# Nanobody side chains at the surface of an eL8-family protein

The target was a ribosomal protein eL8/eL30/eS12/Gadd45 domain-containing protein from Eubacteriales.

Target sequence: MGTPDRTLGALGLCAKARALVCGTPMICEALAGRRKPRLTVLAADNSAATDKRLEDKCRYYGVPTVRIAQDGEALARAVGKSGRLAAVAVTDENLCRLVRSTLDTRNENHNT

Starting nanobody, numbered sequentially along the chain: EVQLVESGGGLVQAGGSLRLSCVASGIIDDSYLLAWYRQPPGNERDWVATIYRKYLLYADSVKGRFTVSRDNAKNTLYLQMNSLEPEDTATYYCWDDDRKIWGQGTLVTVSS

Backbone model:
């Protein structure tokens, strides 16, 4: 459960900074509003219907989506929620950059 | 072009402290996403800490014991390592995520 803990740690910072929208209904509402998310993060174990709904909506509003390796229970825990979360969305540009840096496919950029 | 040079490694007893430095030959101001990694003998390189603007992230294994910081005037990234344990033994590397470059590494050995 600790690997990769970097991404969940970054999302926890987003939550503490109030730069996170949690859960599918709230994300869909935010996408239609004036302050659109910068990045939507999907849990690993969502249903196909849930993923499709979020991915389609995000695509319509030009918001990128990424999927993490952790399930919805781990995601909820990392952002201070009980139960499970299918997704969270990052609303701050700098925190989005930070989260993206944890999502580079491992540290594959080794010098050699 | 820009090079990163780590220093400050050495032999220390468990429970001790060390401060590592990484000096860049170019500018590394707040807009640069910088990180420390470590490679234990015979193992893969593991992420340790990241600093980006005001945001700090730490691997669970070092949280509370290690502190990452930077001095923009000196183009230097630091890692303060306290309460060192034998499992912290590794070659420590700094990483500039914007330029995609590694330093040469500095060896830290923690003896019991």
């Amino acid at each position: 459960m600790g690997t990769p803990d970097r991404t969940l740690g970054a999302l926890g910072l987003c939550a503490k900074a109030r730069a996170l929208v949690c859960g599918t209904p709230m994300i869909c509402e935010a996408l239609a509003g004036r302050r659109k998310p910068r990045l939507t993060v999907l849990a690993a174990d969502n249903s196909a219907a849930t993923d499709k709904r979020l991915e389609d909506k995000c695509r319509y509003y030009g918001v990128p989506t990424v999927r993490i390796a952790q399930d919805g229970e781990a995601l909820a825990r990392a952002v201070g929620k009980s139960g499970r979360l299918a997704a969270v969305a990052v609303t701050d540009e700098n925190l989005c950059r930070l989260v993206r840096s944890t999502l580079d496919t491992r540290n594959e950029n080794h010098n050699t | 072009e820009v090079q990163l040079v780590e220093s400050g490694g050495g032999l220390v007893q468990a429970g001790g402290s060390l401060r590592l430095s990484c000096v860049a030959s170019g500018i590394i101001d707040d807009s640069y996403l910088l990180a420390w990694y470590r490679q234990p003998p015979g193992n893969e390189r593991d992420w340790v800490a990241t600093i980006y603007r005001k945001y700090l992230l730490y691997a669970d294994s070092v949280k509370g014991r290690f502190t990452v910081s930077r001095d923009n005037a000196k183009n230097t990234l630091y890692l303060q390592m306290n309460s060192l344990e034998p499992e912290d033994t590794a070659t420590y590397y700094c990483w500039d995520d914007d330029r995609k470059i590694w330093g040469q590494g500095t060896l830290v050995t923690v003896s019991s």

All structures were computed, and each effect came from comparing predicted interfaces rather than from measurement.

## CDR1 and CDR2 around target L98

The first round changed L to P at position 33 in the binder's CDR1, where leucine lay against target R97, L98 and S101. When proline was introduced, predicted binding was greatly weakened. No reliable pose emerged, probably because proline both shortened the hydrophobic contact and constrained the backbone. The starting design remained the reference, meaning the best design so far and the basis for the next change.

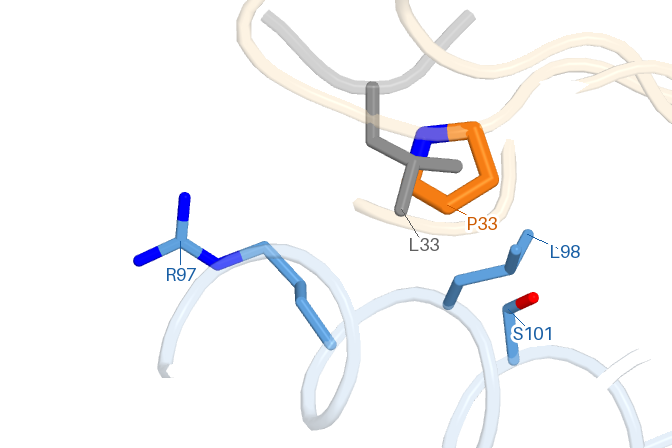
L to P at position 33 beside target R97, L98 and S101, with the old side chain gray, the new one orange and target residues blue. The close-ups each come from a single predicted structure, whose polar contacts are dashed; the description keeps to bonds found in a majority of the models.

Next came Y to F at position 52 in CDR2, whose ring rested on target N94, R97 and L98. What this did to modelled binding was strengthen it, and F52 joined the reference. Phenylalanine touched the same residues, so the contacts did not explain the gain. Possibly the tyrosine hydroxyl had been shielded from water without finding a hydrogen-bond partner.

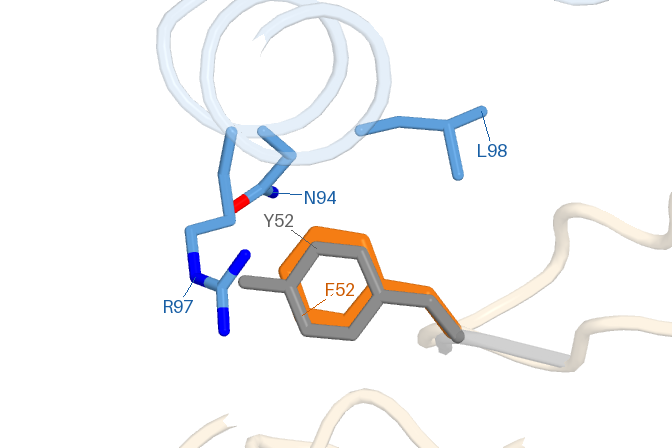
Y to F at position 52, with target N94, R97 and L98.

Round three changed L to Y at position 57, a CDR2 leucine that met target G9, A10, L13 and L98. Predicted target engagement fell far below that of the reference, so leucine stayed. The variant could not be placed with confidence. Glycine and alanine let a partner come close to a helix backbone, which may have left no room for a large ring.

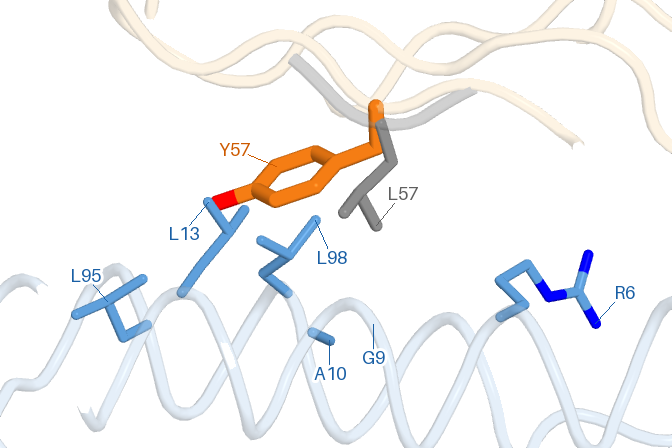
L to Y at position 57, overlaid on the earlier pose near target G9, A10, L13 and L98.

## CDR3 charges and the CDR2 contacts near target N94

In CDR3, D to S at position 97 replaced an aspartate that formed a salt bridge with target R97 but also sat near the like charge of target D104. When serine went in, computed binding weakened sharply, and the change was dropped. There was no dependable pose to inspect. The bridge was presumably worth more than any relief from repulsion, and serine offered little in exchange.

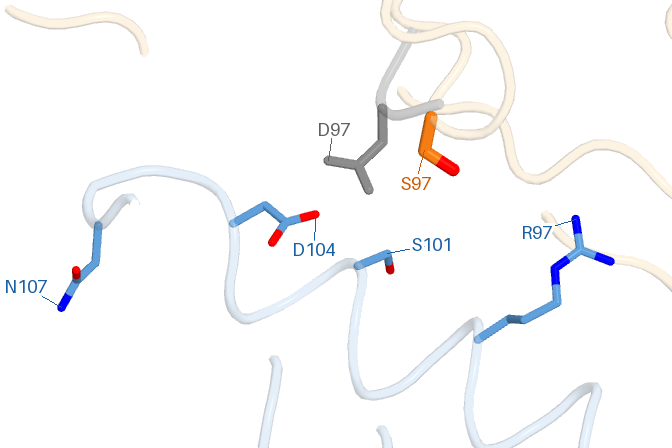
D to S at position 97, with target R97, S101 and D104.

Round five changed Y to L at position 55, where the CDR2 tyrosine covered target L13, L95 and L98. What leucine did to predicted binding was weaken it severely, so Y55 was kept. The binder's placement became uncertain. Although leucine suits a leucine-rich surface chemically, it may have lacked the reach and broad face of tyrosine.

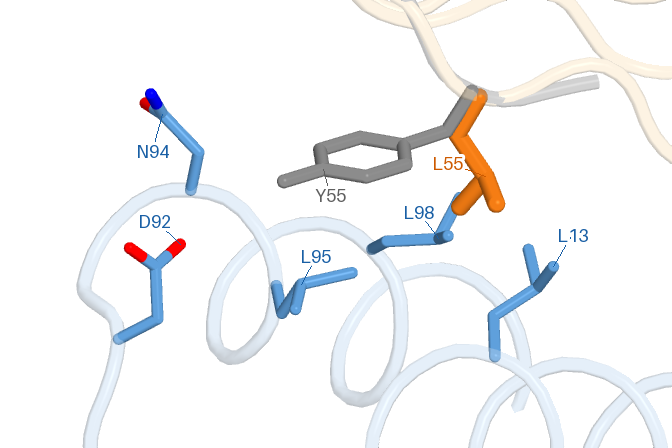
Y to L at position 55, overlaid on the earlier pose near target L13, L95 and L98.

The same tyrosine, on the same target leucines, was then changed from Y to E at position 55. Modelled engagement was far lower than for the reference, which stood. No convincing complex was found. A carboxylate is costly to strip of water, and these nonpolar side chains probably gave it nothing in return.

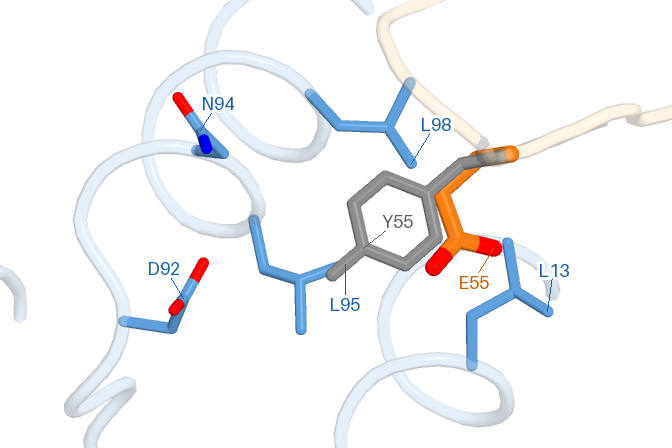
Y to E at position 55, overlaid on the earlier pose near target L13, D92, L95 and L98.

Round seven changed R to K at position 53 in CDR2. Arginine had both leaned on target N94 and hydrogen-bonded to it. When lysine took its place, predicted binding improved, and the reference now carried F52 and K53. Lysine still touched N94 but made no hydrogen bond, and binder L57 lost contact with target L98. Those losses did not explain the gain, though a slimmer cation may have fitted more easily.

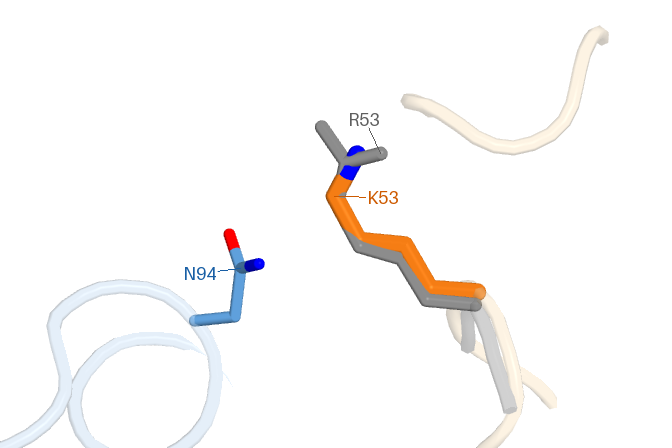
R to K at position 53, with target N94.

Back in CDR3, D to Q at position 98 removed the other aspartate paired with target R97. The change weakened computed binding and was not kept. Glutamine only grazed the arginine, the pose shifted, and binder L57 regained target L98. A neutral amide apparently could not replace the charge pair that helped hold the binder in position.

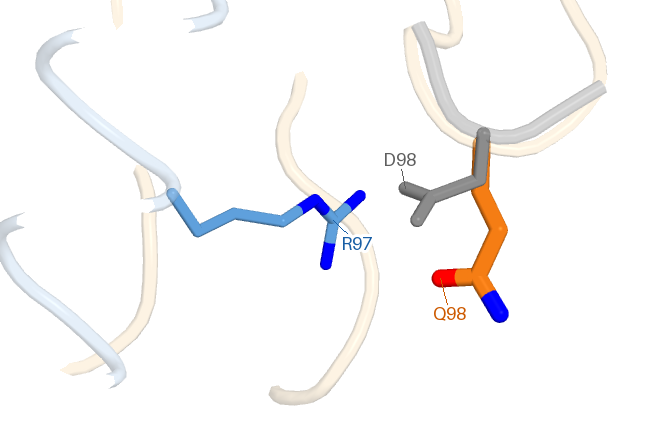
D to Q at position 98, with target R97.

## The target's N-terminal helix and the helix bearing R97

Round nine changed L to K at position 57, where leucine now nestled against target R6, G9, A10 and L13. Predicted engagement dropped steeply relative to the reference, and leucine was retained. The variant had no trustworthy pose. Lysine would have brought charge onto a mostly nonpolar patch beside target R6, probably adding repulsion to a poor fit.

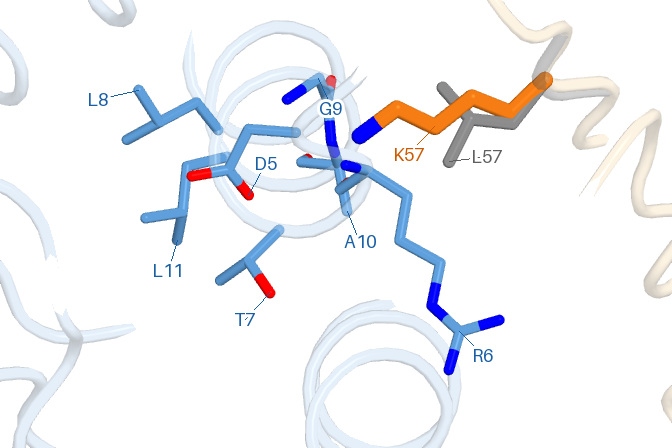
L to K at position 57, overlaid on the earlier pose near target R6, G9 and A10.

Next was D to G at position 97, removing a side chain that bridged to target R97. When glycine was introduced, modelled binding became much weaker, so the aspartate stayed. No clear binding arrangement remained. The likely cause was loss of the charge pair with nothing to replace it, perhaps compounded by a more flexible CDR3.

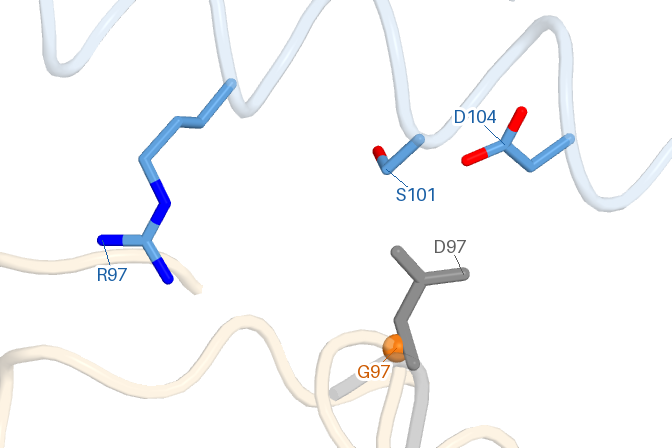
D to G at position 97, with target R97, S101 and D104.

Round eleven changed Y to H at position 55, whose ring lay across target L95 and L98 in this reference. What histidine did to expected binding was weaken it greatly, and it was discarded. The complex could not be modelled confidently. Aromatic character alone seemed insufficient, since the smaller, more polar ring would cover the leucines less well.

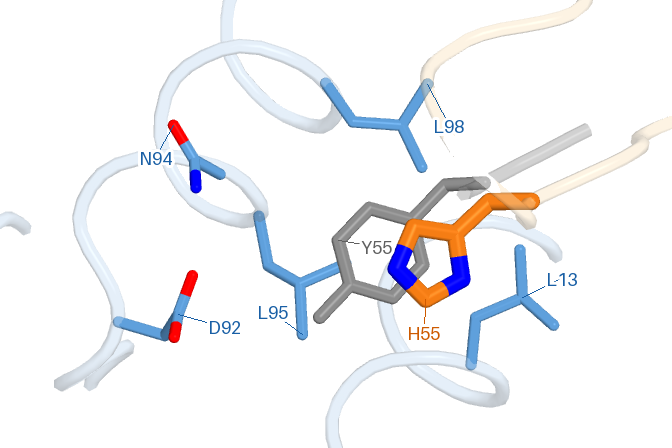
Y to H at position 55, with target L13, L95 and L98.

Then came K to L at position 53, where lysine rested against target N94. Computed engagement was far below that of the reference, which kept K53. Leucine still touched N94, and binder L57 picked up target L98, so the contacts did not account for so large a loss. The site may favor a long side chain with a charged, water-friendly tip beside the polar asparagine.

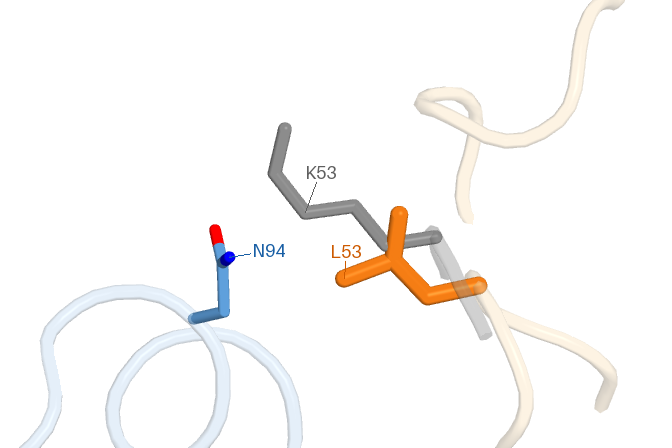
K to L at position 53, with target N94.

## Target D104 and the CDR2 aromatics

Round thirteen changed K to Y at position 100, a CDR3 lysine that formed a salt bridge with target D104. With tyrosine in the reference, predicted binding weakened, so the change was set aside. Y100 hydrogen-bonded to D104, while binder L57 gained target L98 and binder W95 gained target N107. These additions apparently did not make up for the charge pair.

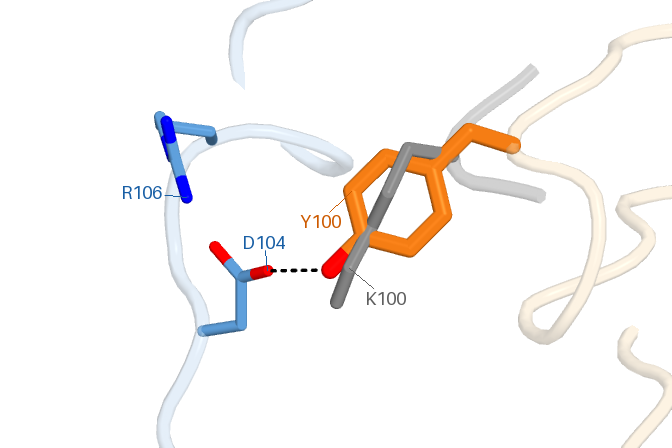
K to Y at position 100, with target D104 and R106.

The next change was Y to I at position 55, again replacing the ring over target L95 and L98. It weakened modelled binding drastically, and tyrosine stayed. Isoleucine yielded no reliable pose. Taken with leucine, glutamate and histidine, this suggested a need for tyrosine's size and flat shape, although a role for its hydroxyl could not be excluded.

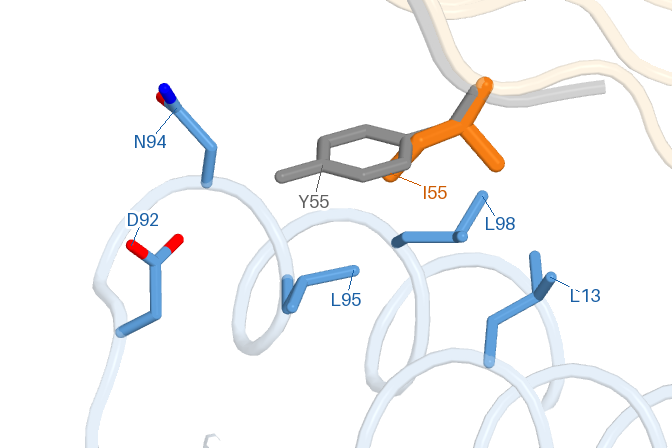
Y to I at position 55, overlaid on the earlier pose near target L13, L95 and L98.

Round fifteen changed F to R at position 52, where phenylalanine contacted target N94, R97 and L98. The effect on predicted engagement was a large reduction, and F52 was retained. Where the variant would sit was unclear. Arginine probably placed a positive charge beside target R97, at a site that had already favored the less polar of two rings.

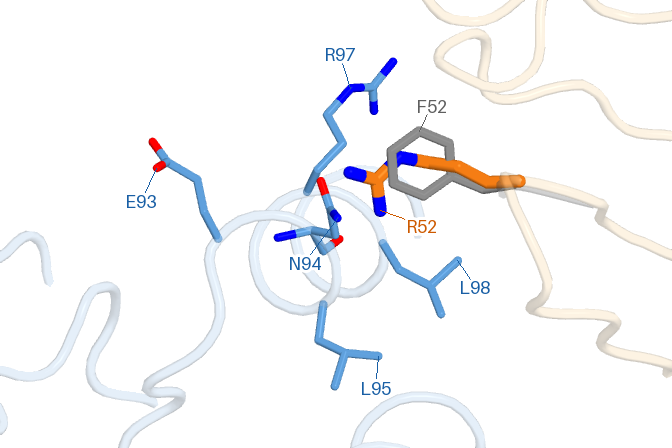
F to R at position 52, overlaid on the earlier pose near target N94, R97 and L98.

## The CDR3 salt bridges

Round sixteen changed D to I at position 97, replacing the aspartate paired with target R97. When isoleucine was introduced, computed binding weakened, though less than with serine or glycine, and the reference stood. I97 settled against target S101, and the backbone of binder S31 gained a hydrogen bond to target R97. Those contacts may have partly offset the missing bridge.

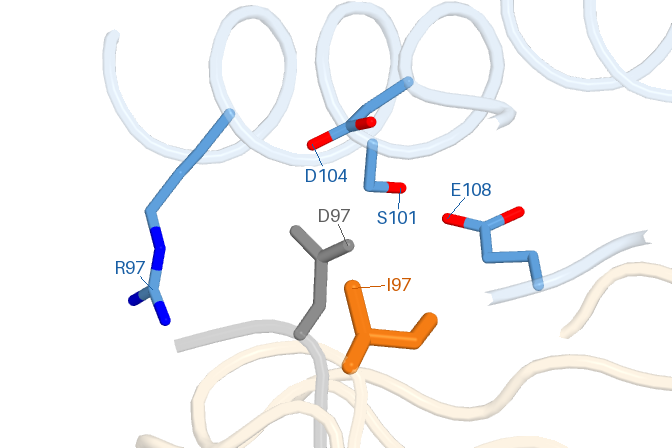
D to I at position 97, with target R97, S101 and D104.

Next, K to A at position 100 shortened the side chain that bridged to target D104. What this did to predicted binding was weaken it, so lysine was kept. Alanine only brushed target R106, while binder L57 and W102 gained contacts with target L98 and H110, respectively. As with tyrosine, the lost positive charge was the simplest explanation.

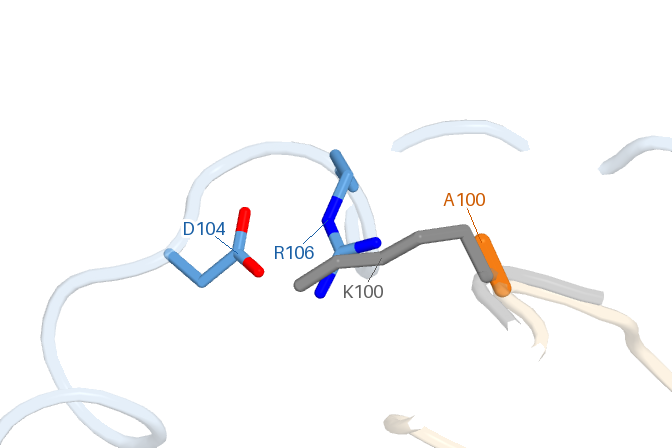
K to A at position 100, with target D104 and R106.

## CDR2 on either side of Y55

Round eighteen changed K to G at position 53, removing the side chain that lay against target N94. Modelled engagement was greatly reduced relative to the reference, and glycine was rejected. No pose could be assigned with confidence. Glycine could supply neither the contact nor the charge shared by lysine and arginine, and it may also have loosened the loop.

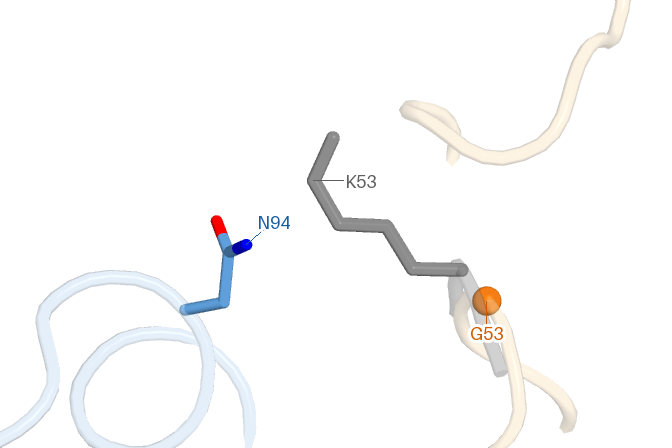
K to G at position 53, with target N94.

Round nineteen changed L to I at position 57, where leucine touched target R6, G9, A10 and L13. When the isomer went in, predicted binding was much weaker, so leucine stayed. Isoleucine kept A10 and L13 but lost R6 and G9, while binder Y55 gained target L13. Branching closer to the backbone probably spoiled the close fit along the helix.

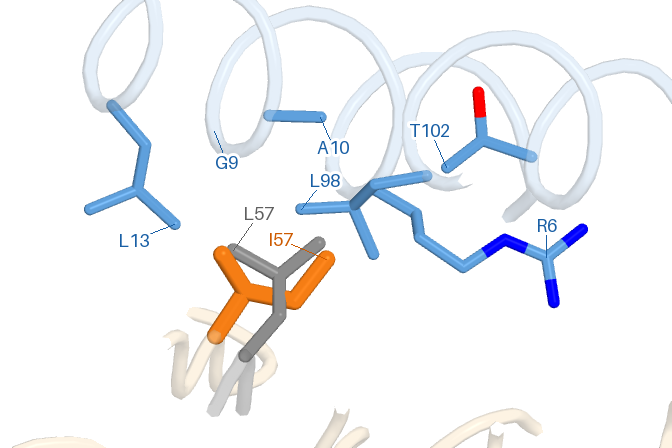
L to I at position 57, with target R6, G9, A10 and L13.

## The interface as a whole

The best design carried Y to F at position 52 and R to K at position 53. Its predicted binding was far better than that of the start, and its modelled interface was moderately confident.

Final sequence: EVQLVESGGGLVQAGGSLRLSCVASGIIDDSYLLAWYRQPPGNERDWVATIFKKYLLYADSVKGRFTVSRDNAKNTLYLQMNSLEPEDTATYYCWDDDRKIWGQGTLVTVSS

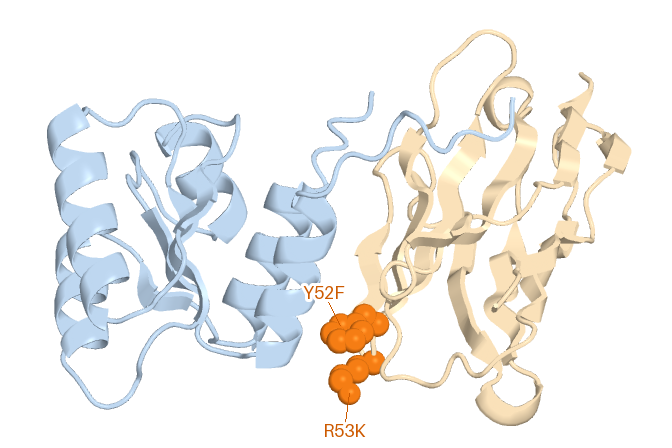
The whole final complex, with the target pale blue, the binder pale orange and the changed side chains F52 and K53 as orange spheres.

The predictions favored a closely fitted hydrophobic center. Binder L33 and F52 lay against target R97 and L98, binder Y55 covered target L95 and L98, and binder L57 followed the target helix from R6 to L13. Shape appeared to matter as much as hydrophobicity, with a large ring preferred at 55 and leucine itself at 57. Binder framework residues Y37 and W47 also met target R6, and binder R45 met target H110, but their importance was untested.

Around that center, the predictions favored charged side chains: binder D97 and D98 paired with target R97, binder K100 paired with target D104, and lysine at 53 beside target N94. They argued against proline at 33, charge at 52, 55 or 57, and leucine or glycine at 53. They also disfavored trading any CDR3 salt bridge for a neutral side chain, even when new contacts appeared elsewhere.